# Side-chain replacements in a nanobody against glycine cleavage system protein H

The surface in question on glycine cleavage system protein H from Antrihabitans consists mainly of a long loop near the N-terminus and a neighbouring helix. The binder is a 118-residue nanobody with three binding loops, CDR1 to CDR3. Nothing here is measured in a lab: structures and outcomes alike are computed predictions.

Target sequence: MATQNWLTVATSTNYFDVPLRISMMPVVAQQIGAVSAVDLPRVGSVVEAGAQCGVVVSAGESTGLYSPVTGRVTIVNDAVSSDPGLAAADPTGAGWLFAVLPSRG

Starting binder sequence: QVQLVESGGGLVQPGGSLRLSCVDSRSISDYYDRNWYRQAPGKERELVAALSYYGGAYYADSVKGRFTISRDNAKNTVYLQMRDLKPEDTAVYYCNLIDLRDLDYNPWGQGTQVTVSS

Here is the predicted structure of the unmutated complex.
Amino acid sequence: MATQNWLTVATSTNYFDVPLRISMMPVVAQQIGAVSAVDLPRVGSVVEAGAQCGVVVSAGESTGLYSPVTGRVTIVNDAVSSDPGLAAADPTGAGWLFAVLPSRG
Amino acid sequence: QVQLVESGGGLVQPGGSLRLSCVDSRSISDYYDRNWYRQAPGKERELVAALSYYGGAYYADSVKGRFTISRDNAKNTVYLQMRDLKPEDTAVYYCNLIDLRDLDYNPWGQGTQVTVSS
């Protein structure tokens, strides 16, 4: 059964470079209505791949956000906190959401 | 230049199933998001499903629960499994890649026809 999971890694480097910037998938950003709110993980917290780490509200509807990677959140994008619409308008540019330092094995 | 080749389309009765394939003709970065669109005559192209490298997936409301996107990295292939097909699913289906590290690089395939008719 397929599930909705809208986040991806939007970094200019391979997955071994840290920290990894997390964003909404660009094609999803083009499909959803205006984003009115985001609830993002806190700096210093740990996210787990596949686990819910936040919420996005668009067109009056809440959708869970699920982390694509496991690691510690190092940065949350203050621009998106101030203007949630950036998350969809420019997801891999100004609208990136948070950065994760991946856990190594 | 990347070449994408879709296959697996055809004529099917309502309620039937098809699996579309999209093969990338050259080996390129694993960091691509892979997408399926469709376009019916006289309508705008619409996103049907998307799959990120990291396992994220999107489905349009009209296909949720009936279509599944997946991939086989060893074959550089992305699939769209379509079940419980309806006449409104009739369209040309296109695959597309988006390179998350170079957003100007978003090649398209030439499309495969799916026709759902009794």
């Amino acid at each position: 059964m397929a599930t909705q999971n809208w986040l991806t890694v939007a970094t200019s480097t391979n997955y071994f470079d840290v920290p990894l910037r997390i964003s909404m998938m660009p094609v999803v950003a083009q499909q959803i209505g205006a984003v009115s709110a985001v609830d993002l993980p806190r700096v210093g917290s740990v996210v787990e791949a596949g686990a819910q780490c936040g919420v996005v509200v668009s067109a009056g509807e809440s959708t869970g956000l699920y982390s694509p990677v496991t690691g510690r959140v190092t940065i949350v994008n203050d621009a998106v906190s101030s203007d949630p619409g950036l998350a969809a308008a420019d997801p891999t540019g100004a609208g990136w959401l948070f950065a994760v330092l991946p856990s190594r094995g | 230049q990347v070449q994408l080749v879709e296959s697996g389309g055809g004529l099917v009765q309502p309620g039937g199933s098809l699996r579309l394939s999209c093969v990338d003709s050259r080996s390129i970065s694993d960091y691509y998001d892979r997408n399926w669109y469709r376009q019916a005559p006289g309508k705008e192209r619409e996103l049907v499903a998307a799959l990120s490298y990291y396992g994220g997936a999107y489905y349009a409301d009209s296909v949720k629960g009936r279509f599944t996107i997946s991939r086989d990295n060893a074959k550089n292939t992305v699939y769209l499994q379509m079940r419980d097909l309806k006449p409104e699913d009739t369209a040309v289906y296109y695959c597309n890649l988006i390179d998350l590290r170079d957003l100007d690089y978003n090649p398209w395939g030439q499309g495969t026809q799916v026709t759902v008719s009794s």

Residues are numbered sequentially along each chain, not by an antibody scheme. Each variant is built on the current lead, the best design up to that point, and compared with it.

1. The starting binder has no reliably modelled pose, so the contacts of its CDR2 residue Tyr53 are unknown. Is predicted binding weaker or stronger with tyrosine 53 to tryptophan? Result: Stronger, and this variant becomes the current lead. Trp53 rests against the target's Val9 and hydrogen-bonds to its backbone. A broad ring that also donates a hydrogen bond plausibly helps anchor the binder on this loop.

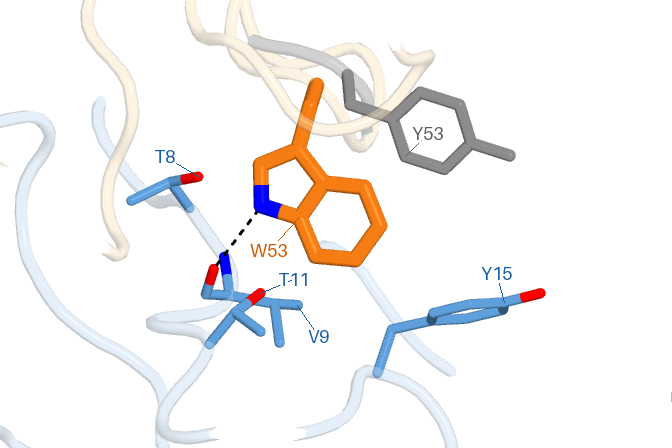
Tyrosine 53 to tryptophan near target Thr8, Val9, Thr11 and Tyr15, with the old side chain gray, the new one orange and target residues blue. Dashes in these pictures mark polar contacts in a single prediction; only those that persist from model to model count as bonds in the text.

2. The binder's Ala57 (CDR2) pairs backbone to backbone with target Asn5, and its Leu100 (CDR3) lies against target Thr8 and Pro26. Is a variant with alanine 57 to isoleucine and leucine 100 to methionine predicted to bind more strongly or more weakly? Result: More strongly, and both replacements are kept. Ile57 retains the backbone bond, while Met100 contacts target Ala10 and Pro26 and adds a backbone bond with Thr11. The binder's Trp53 and Arg101 gain target Phe16 and its Tyr54 gains Leu20, though its Tyr31 leaves Tyr15. This variant alone cannot divide the credit between the replacements.

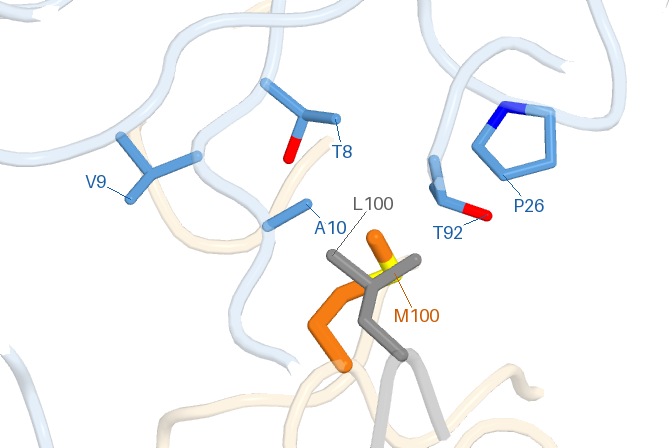
Leucine 100 to methionine, with target Thr8, Val9, Ala10, Pro26 and Thr92.

3. In CDR1, the binder's Tyr31 sits against target Phe16. If the current lead acquires tyrosine 31 to leucine, which way does predicted binding move? Result: Downward, so Tyr31 stays. Leu31 finds no lasting contact. The binder's Trp53 gains a hydrogen bond to target Thr8, but its Asp33 and Ser52 lose theirs to Thr8 and Leu7, and its Arg101 leaves Phe16. Contact between the two aromatic rings may steady the surrounding interface.

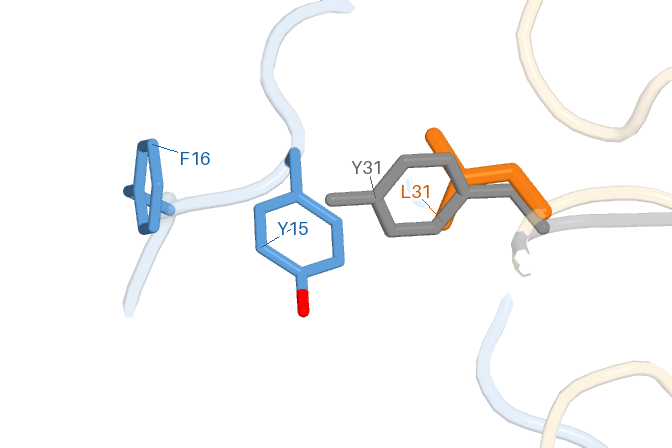
Tyrosine 31 to leucine, with target Tyr15 and Phe16.

4. The binder's Arg101, in CDR3, lies along target Thr11, Asn14 and Phe16. True or false: arginine 101 to alanine raises predicted affinity. Result: False; it stays about level, and the lead keeps arginine. Ala101 only grazes target Thr11, which suggests that the long, charged side chain contributes little overall despite its contacts.

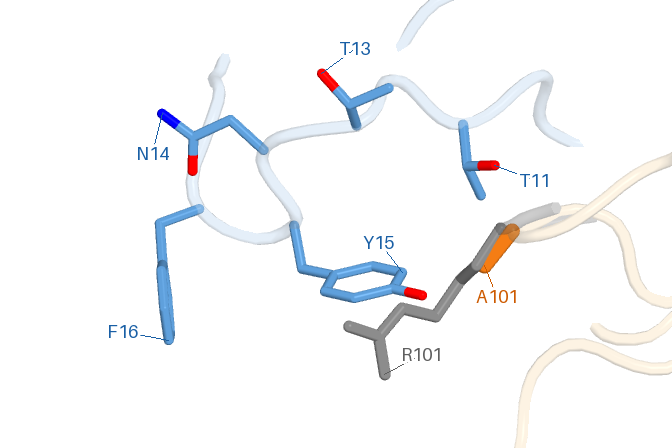
Arginine 101 to alanine, with target Thr11, Asn14 and Phe16.

5. The binder's Gly56, in CDR2, just brushes target Asn5, Leu7 and Met25. Is predicted binding weaker or stronger with glycine 56 to tyrosine? Result: Much weaker, and glycine stays. The variant has no dependable pose. There may be no room for a side chain here, or the loop may need a backbone shape that glycine adopts most easily.

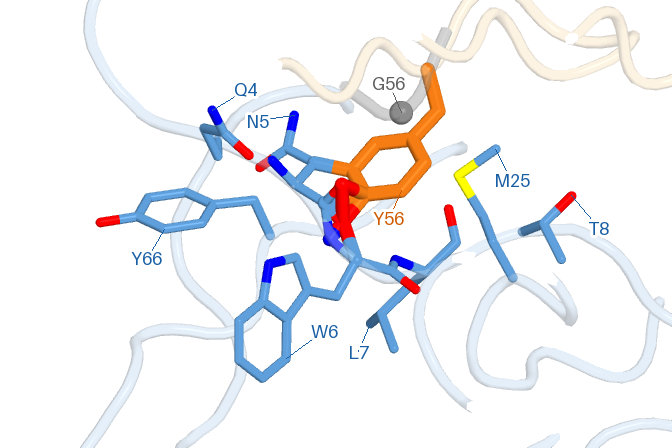
Glycine 56 to tyrosine, with target Asn5, Leu7 and Met25.

6. The binder's Asp33, in CDR1, hydrogen-bonds to target Thr8. Is the aspartate 33 to tyrosine variant predicted to be a stronger or weaker binder than the current lead? Result: Far weaker, so it is dropped. Its placement on the target becomes uncertain. A short carboxylate suits a threonine hydroxyl, and the bulky ring probably both breaks that bond and crowds the site.

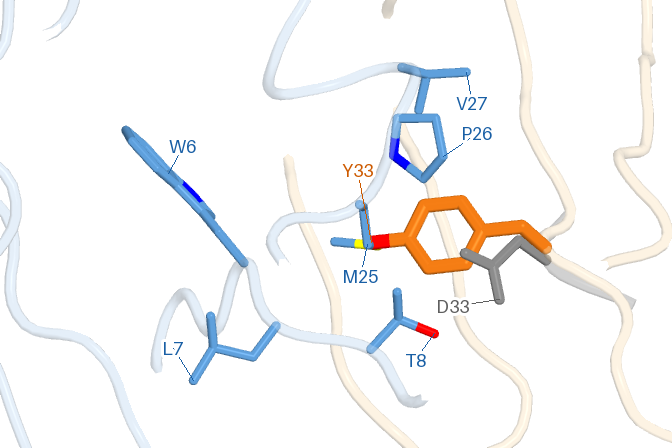
Aspartate 33 to tyrosine, overlaid on the lead's pose, with target Leu7, Thr8, Met25 and Pro26.

7. In CDR3, the binder's Ile98 rests on target Pro26. With isoleucine 98 to methionine, in which direction does predicted binding go? Result: Upward, and this is the new lead. Met98 touches the same proline, and the binder's Ala50 now reaches target Met25. A flexible, unbranched chain may let the surfaces settle together, although so small a change in contacts explains little.

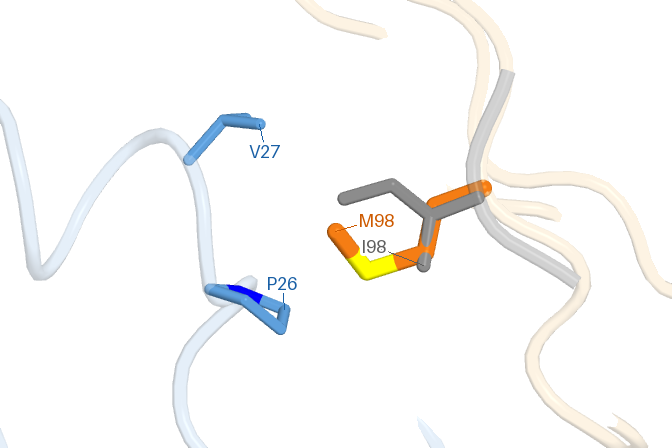
Isoleucine 98 to methionine, with target Pro26 and Val27.

8. The binder's Tyr58, in CDR2, lies against target Trp6 and Val28. True or false: tyrosine 58 to serine boosts predicted affinity. Result: False; it falls sharply, and Tyr58 stays. No reliable pose emerges. Serine is probably too small and polar to cover these two hydrophobic side chains as the ring does.

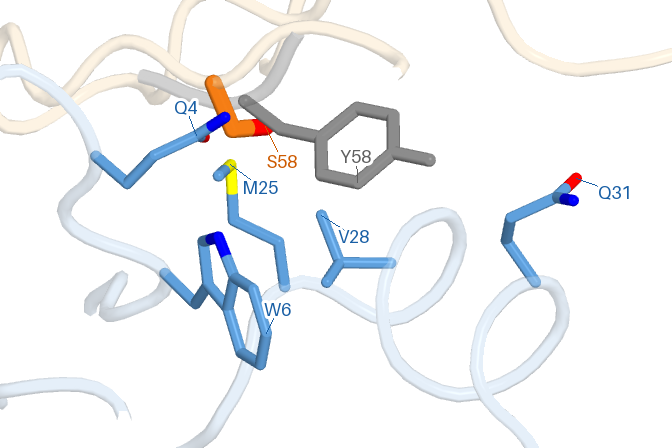
Tyrosine 58 to serine, overlaid on the lead's pose, with target Trp6, Met25 and Val28.

9. The binder's Ser52, in CDR2, hydrogen-bonds to the backbone of target Leu7 and nestles against Thr8 and Met25. Is predicted binding weaker or stronger with serine 52 to asparagine? Result: Much weaker, so serine remains. The complex cannot be modelled with confidence. Asparagine can also form hydrogen bonds, but its larger amide likely fits poorly in this tight spot.

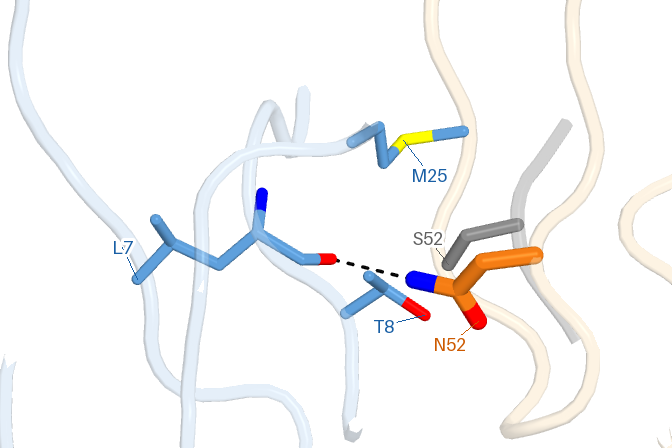
Serine 52 to asparagine, with target Leu7, Thr8 and Met25.

10. Next to the binder's Tyr58, which covers target Trp6 and Val28, its Tyr59 makes a backbone hydrogen bond to target Gln4. Is a variant with tyrosine 58 to glutamine and tyrosine 59 to isoleucine predicted to bind more strongly or more weakly? Result: Far more weakly, and neither is kept. There is no trustworthy pose. Losing the ring at 58 could be enough, given variant 8, so the effect of Ile59 is unknown.

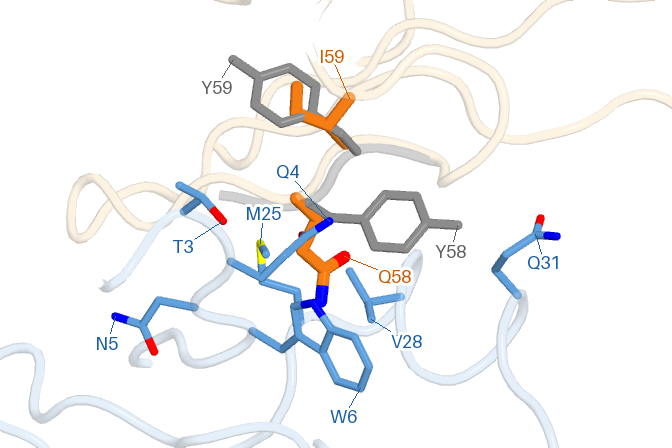
Tyrosine 58 to glutamine and tyrosine 59 to isoleucine, overlaid on the lead's pose, with target Gln4, Trp6 and Val28.

11. Suppose the current lead acquires tyrosine 58 to lysine, at the position facing target Trp6 and Val28. Which way does predicted binding move? Result: Steeply downward, and the lead is unchanged. The pose is again uncertain. Lysine has length but no flat face, and it brings a charge to a largely nonpolar patch, so it is probably a poor substitute for the ring.

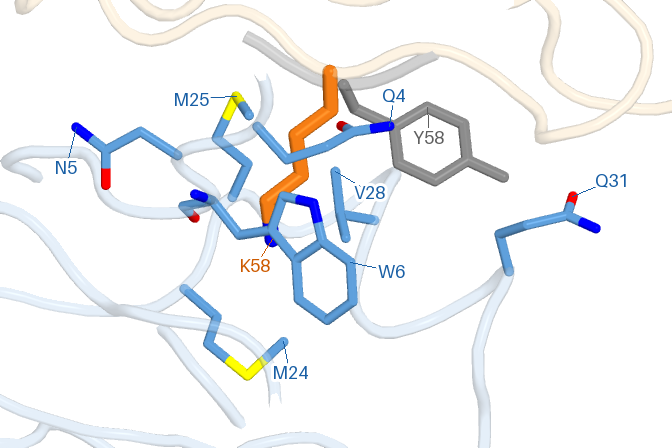
Tyrosine 58 to lysine, overlaid on the lead's pose, with target Trp6, Met25 and Val28.

12. True or false: tyrosine 58 to alanine, at that same contact with target Trp6 and Val28, improves predicted affinity. Result: False; it drops a long way, and the variant is set aside. Ala58 makes only glancing contact with target Gln4, Asn5, Trp6, Met25 and Val28. Being nonpolar is apparently not enough without the size to cover the patch.

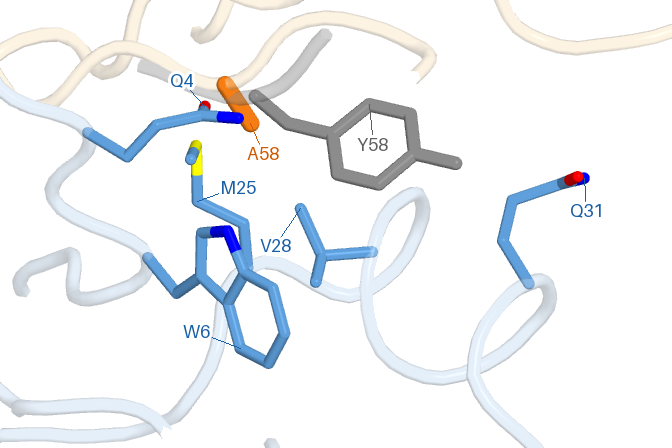
Tyrosine 58 to alanine, with target Gln4, Trp6, Met25 and Val28.

13. The binder's Gly56 lightly touches target Asn5, Leu7 and Met25. Is predicted binding weaker or stronger with glycine 56 to serine? Result: Much weaker, and Gly56 stays. Ser56 contacts target Asn5 and hydrogen-bonds to the Leu7 backbone, and the binder's Ser52 gains a bond to Thr8. However, the binder's Tyr31, Asp33 and Ala50 lose target Phe16, Thr8 and Met25, respectively. Even a small side chain seems to shift the binder, so local gains come at a cost elsewhere.

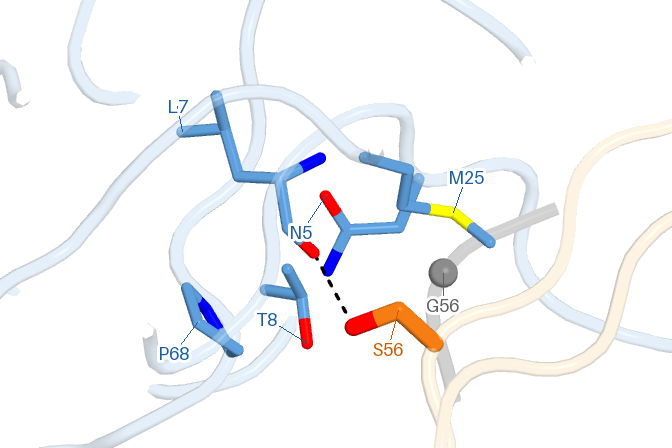
Glycine 56 to serine, with target Asn5, Leu7, Thr8 and Met25.

14. In CDR2, the binder's Tyr54 rests on target Val9, Pro68 and Val69. Is the tyrosine 54 to tryptophan variant predicted to be stronger or weaker than the current lead? Result: Far weaker, so it is not kept. Trp54 holds those contacts and adds target Leu20, but the binder's Asp33 and Ser52 lose their hydrogen bonds to Thr8 and Leu7, and its Ala50 leaves Met25. The larger ring may prop the surfaces apart.

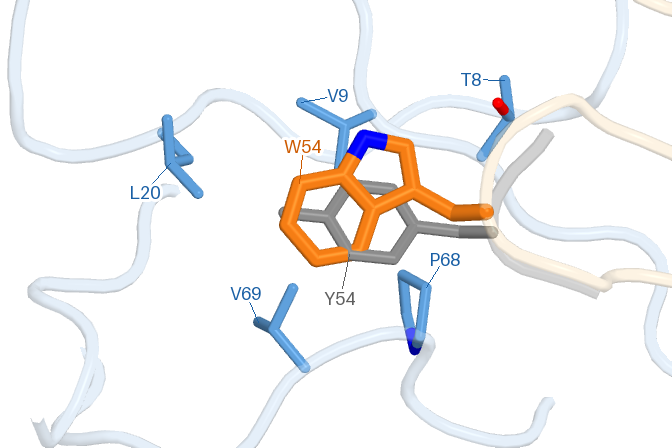
Tyrosine 54 to tryptophan, with target Val9, Leu20, Pro68 and Val69.

15. The current lead now carries Met98, and its Gly56 still skims target Asn5, Leu7 and Met25. Where does predicted binding go with glycine 56 to tyrosine in this background? Result: Sharply downward, and the lead stands. As in variant 5, no dependable pose forms, suggesting that the constraint at 56 holds with either residue at 98.

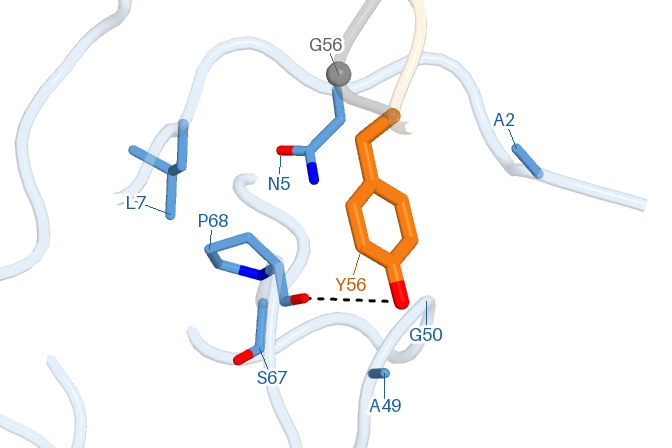
Glycine 56 to tyrosine, with target Asn5, Leu7, Ser67 and Pro68.

16. The binder's Tyr31 contacts target Phe16, while its Gly56 sits close to target Asn5, Leu7 and Met25. True or false: tyrosine 31 to valine with glycine 56 to lysine raises predicted affinity. Result: False; it falls greatly, and both are discarded. The binder has no well-defined placement. Other replacements at each position are unfavorable on their own, so either or both could be responsible.

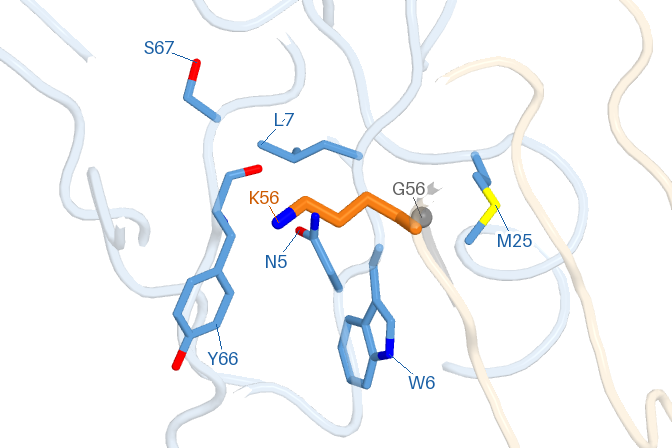
Glycine 56 to lysine, overlaid on the lead's pose, with target Asn5, Leu7 and Met25.

17. The binder's Tyr54 lies against target Val9, Pro68 and Val69. Is predicted binding weaker or stronger with tyrosine 54 to isoleucine? Result: Much stronger, and this variant takes the lead. Ile54 keeps target Val9 and Pro68, gives up Val69, and gains Leu7 and Thr8. Together with variant 14, this suggests that a compact, branched hydrophobic side chain tucks against the target's loop better than a large ring.

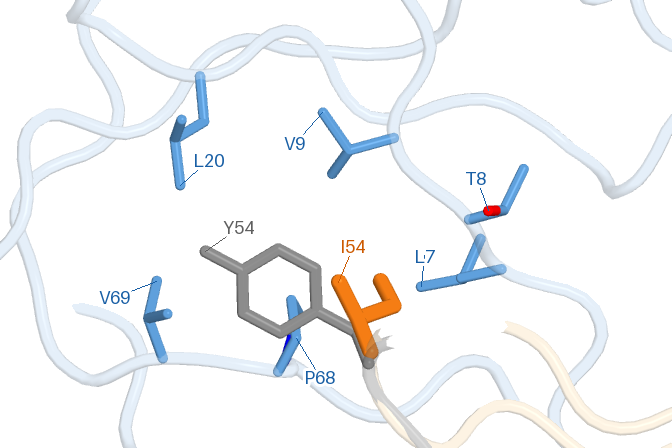
Tyrosine 54 to isoleucine, with target Leu7, Thr8, Val9, Pro68 and Val69.

18. In the current lead, Tyr58 still covers target Trp6 and Val28. Is the tyrosine 58 to proline variant predicted to be a stronger or weaker binder? Result: Far weaker, so tyrosine stays. Pro58 contacts target Met25 and Val28 but misses Trp6. The binder's Ile54 trades target Leu7 and Thr8 for Val69, and its framework Leu47 loses Val28. Proline's small ring probably cannot replace an aromatic face, and it may also distort the backbone.

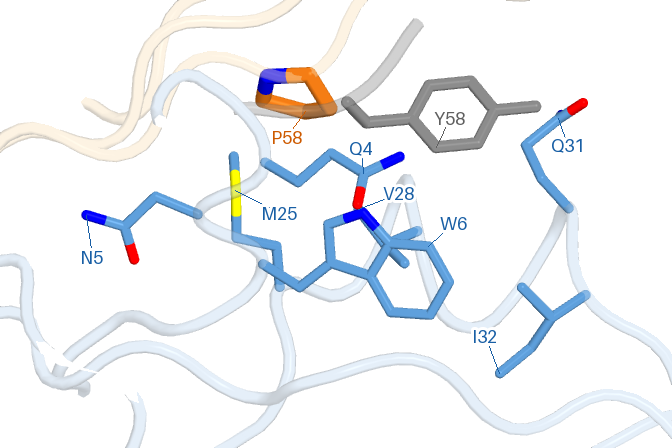
Tyrosine 58 to proline, with target Trp6, Met25 and Val28.

19. The binder's Met100 touches target Ala10 and Pro26 and pairs backbone to backbone with Thr11. If the current lead acquires methionine 100 to leucine, restoring the starting residue, which way does predicted binding move? Result: Strongly downward, and Met100 stays. Leu100 contacts target Thr8, Ala10 and Pro26 but lacks the Thr11 bond. The binder's Leu47 also loses its contact with target Val28 and its hydrogen bond to Gln31, and its Ile54 leaves Leu7. Methionine itself therefore matters in this background, perhaps because its unbranched chain lets the CDR3 backbone approach the target.

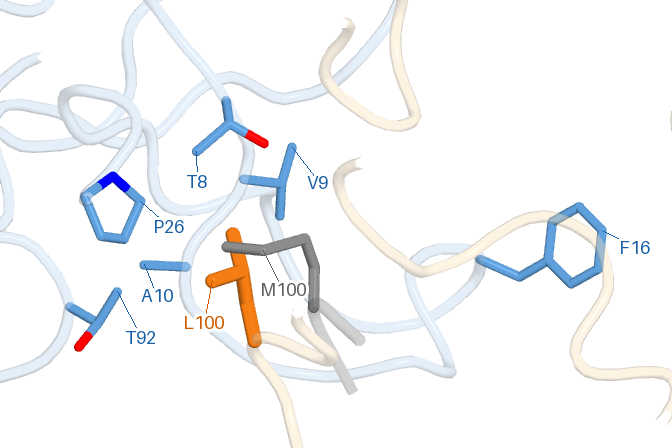
Methionine 100 to leucine, with target Thr8, Ala10 and Pro26.

The best design overall is variant 17, which carries Trp53, Ile54, Ile57, Met98 and Met100. It has a confidently modelled interface and is predicted to bind far better than the starting binder.

Final binder sequence: QVQLVESGGGLVQPGGSLRLSCVDSRSISDYYDRNWYRQAPGKERELVAALSWIGGIYYADSVKGRFTISRDNAKNTVYLQMRDLKPEDTAVYYCNLMDMRDLDYNPWGQGTQVTVSS

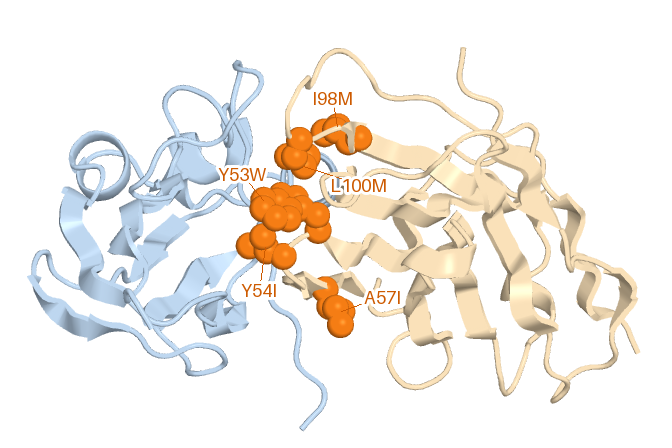
The final complex, with the target pale blue, the binder pale orange and the side chains that differ from the start as orange spheres.

The predictions favor a binder that follows the target's N-terminal loop closely. The binder's Tyr59, Ile57 and Met100 use their backbones to hydrogen-bond with target Gln4, Asn5 and Thr11. Short polar side chains, the binder's Ser52 and Asp33, bond to the Leu7 backbone and to Thr8, and glycine is preferred at binder position 56.

Around these bonds, the predictions favor hydrophobic side chains of particular shapes. The binder's aromatic Tyr58 covers target Trp6 and Val28, its Tyr31 meets Phe16, and its Trp53 spans Val9 and Phe16. Compact isoleucine at binder position 54 fits between target Leu7, Val9 and Pro68, and flexible methionines at 98 and 100 suit target Pro26. The binder's Arg101 appears dispensable, and the Ile57 side chain is never tested alone. Also untested are the binder's Leu47, which rests on the target's helix, and its Asp61, which lies near the like charge of target Glu61.

The changes to avoid, by these predictions, are adding a side chain at binder position 56, enlarging 33, 52 or 54, removing the aromatic ring at 31 or 58, and returning 100 to leucine. An added contact is unlikely to help if it displaces the hydrogen bonds along the target's loop.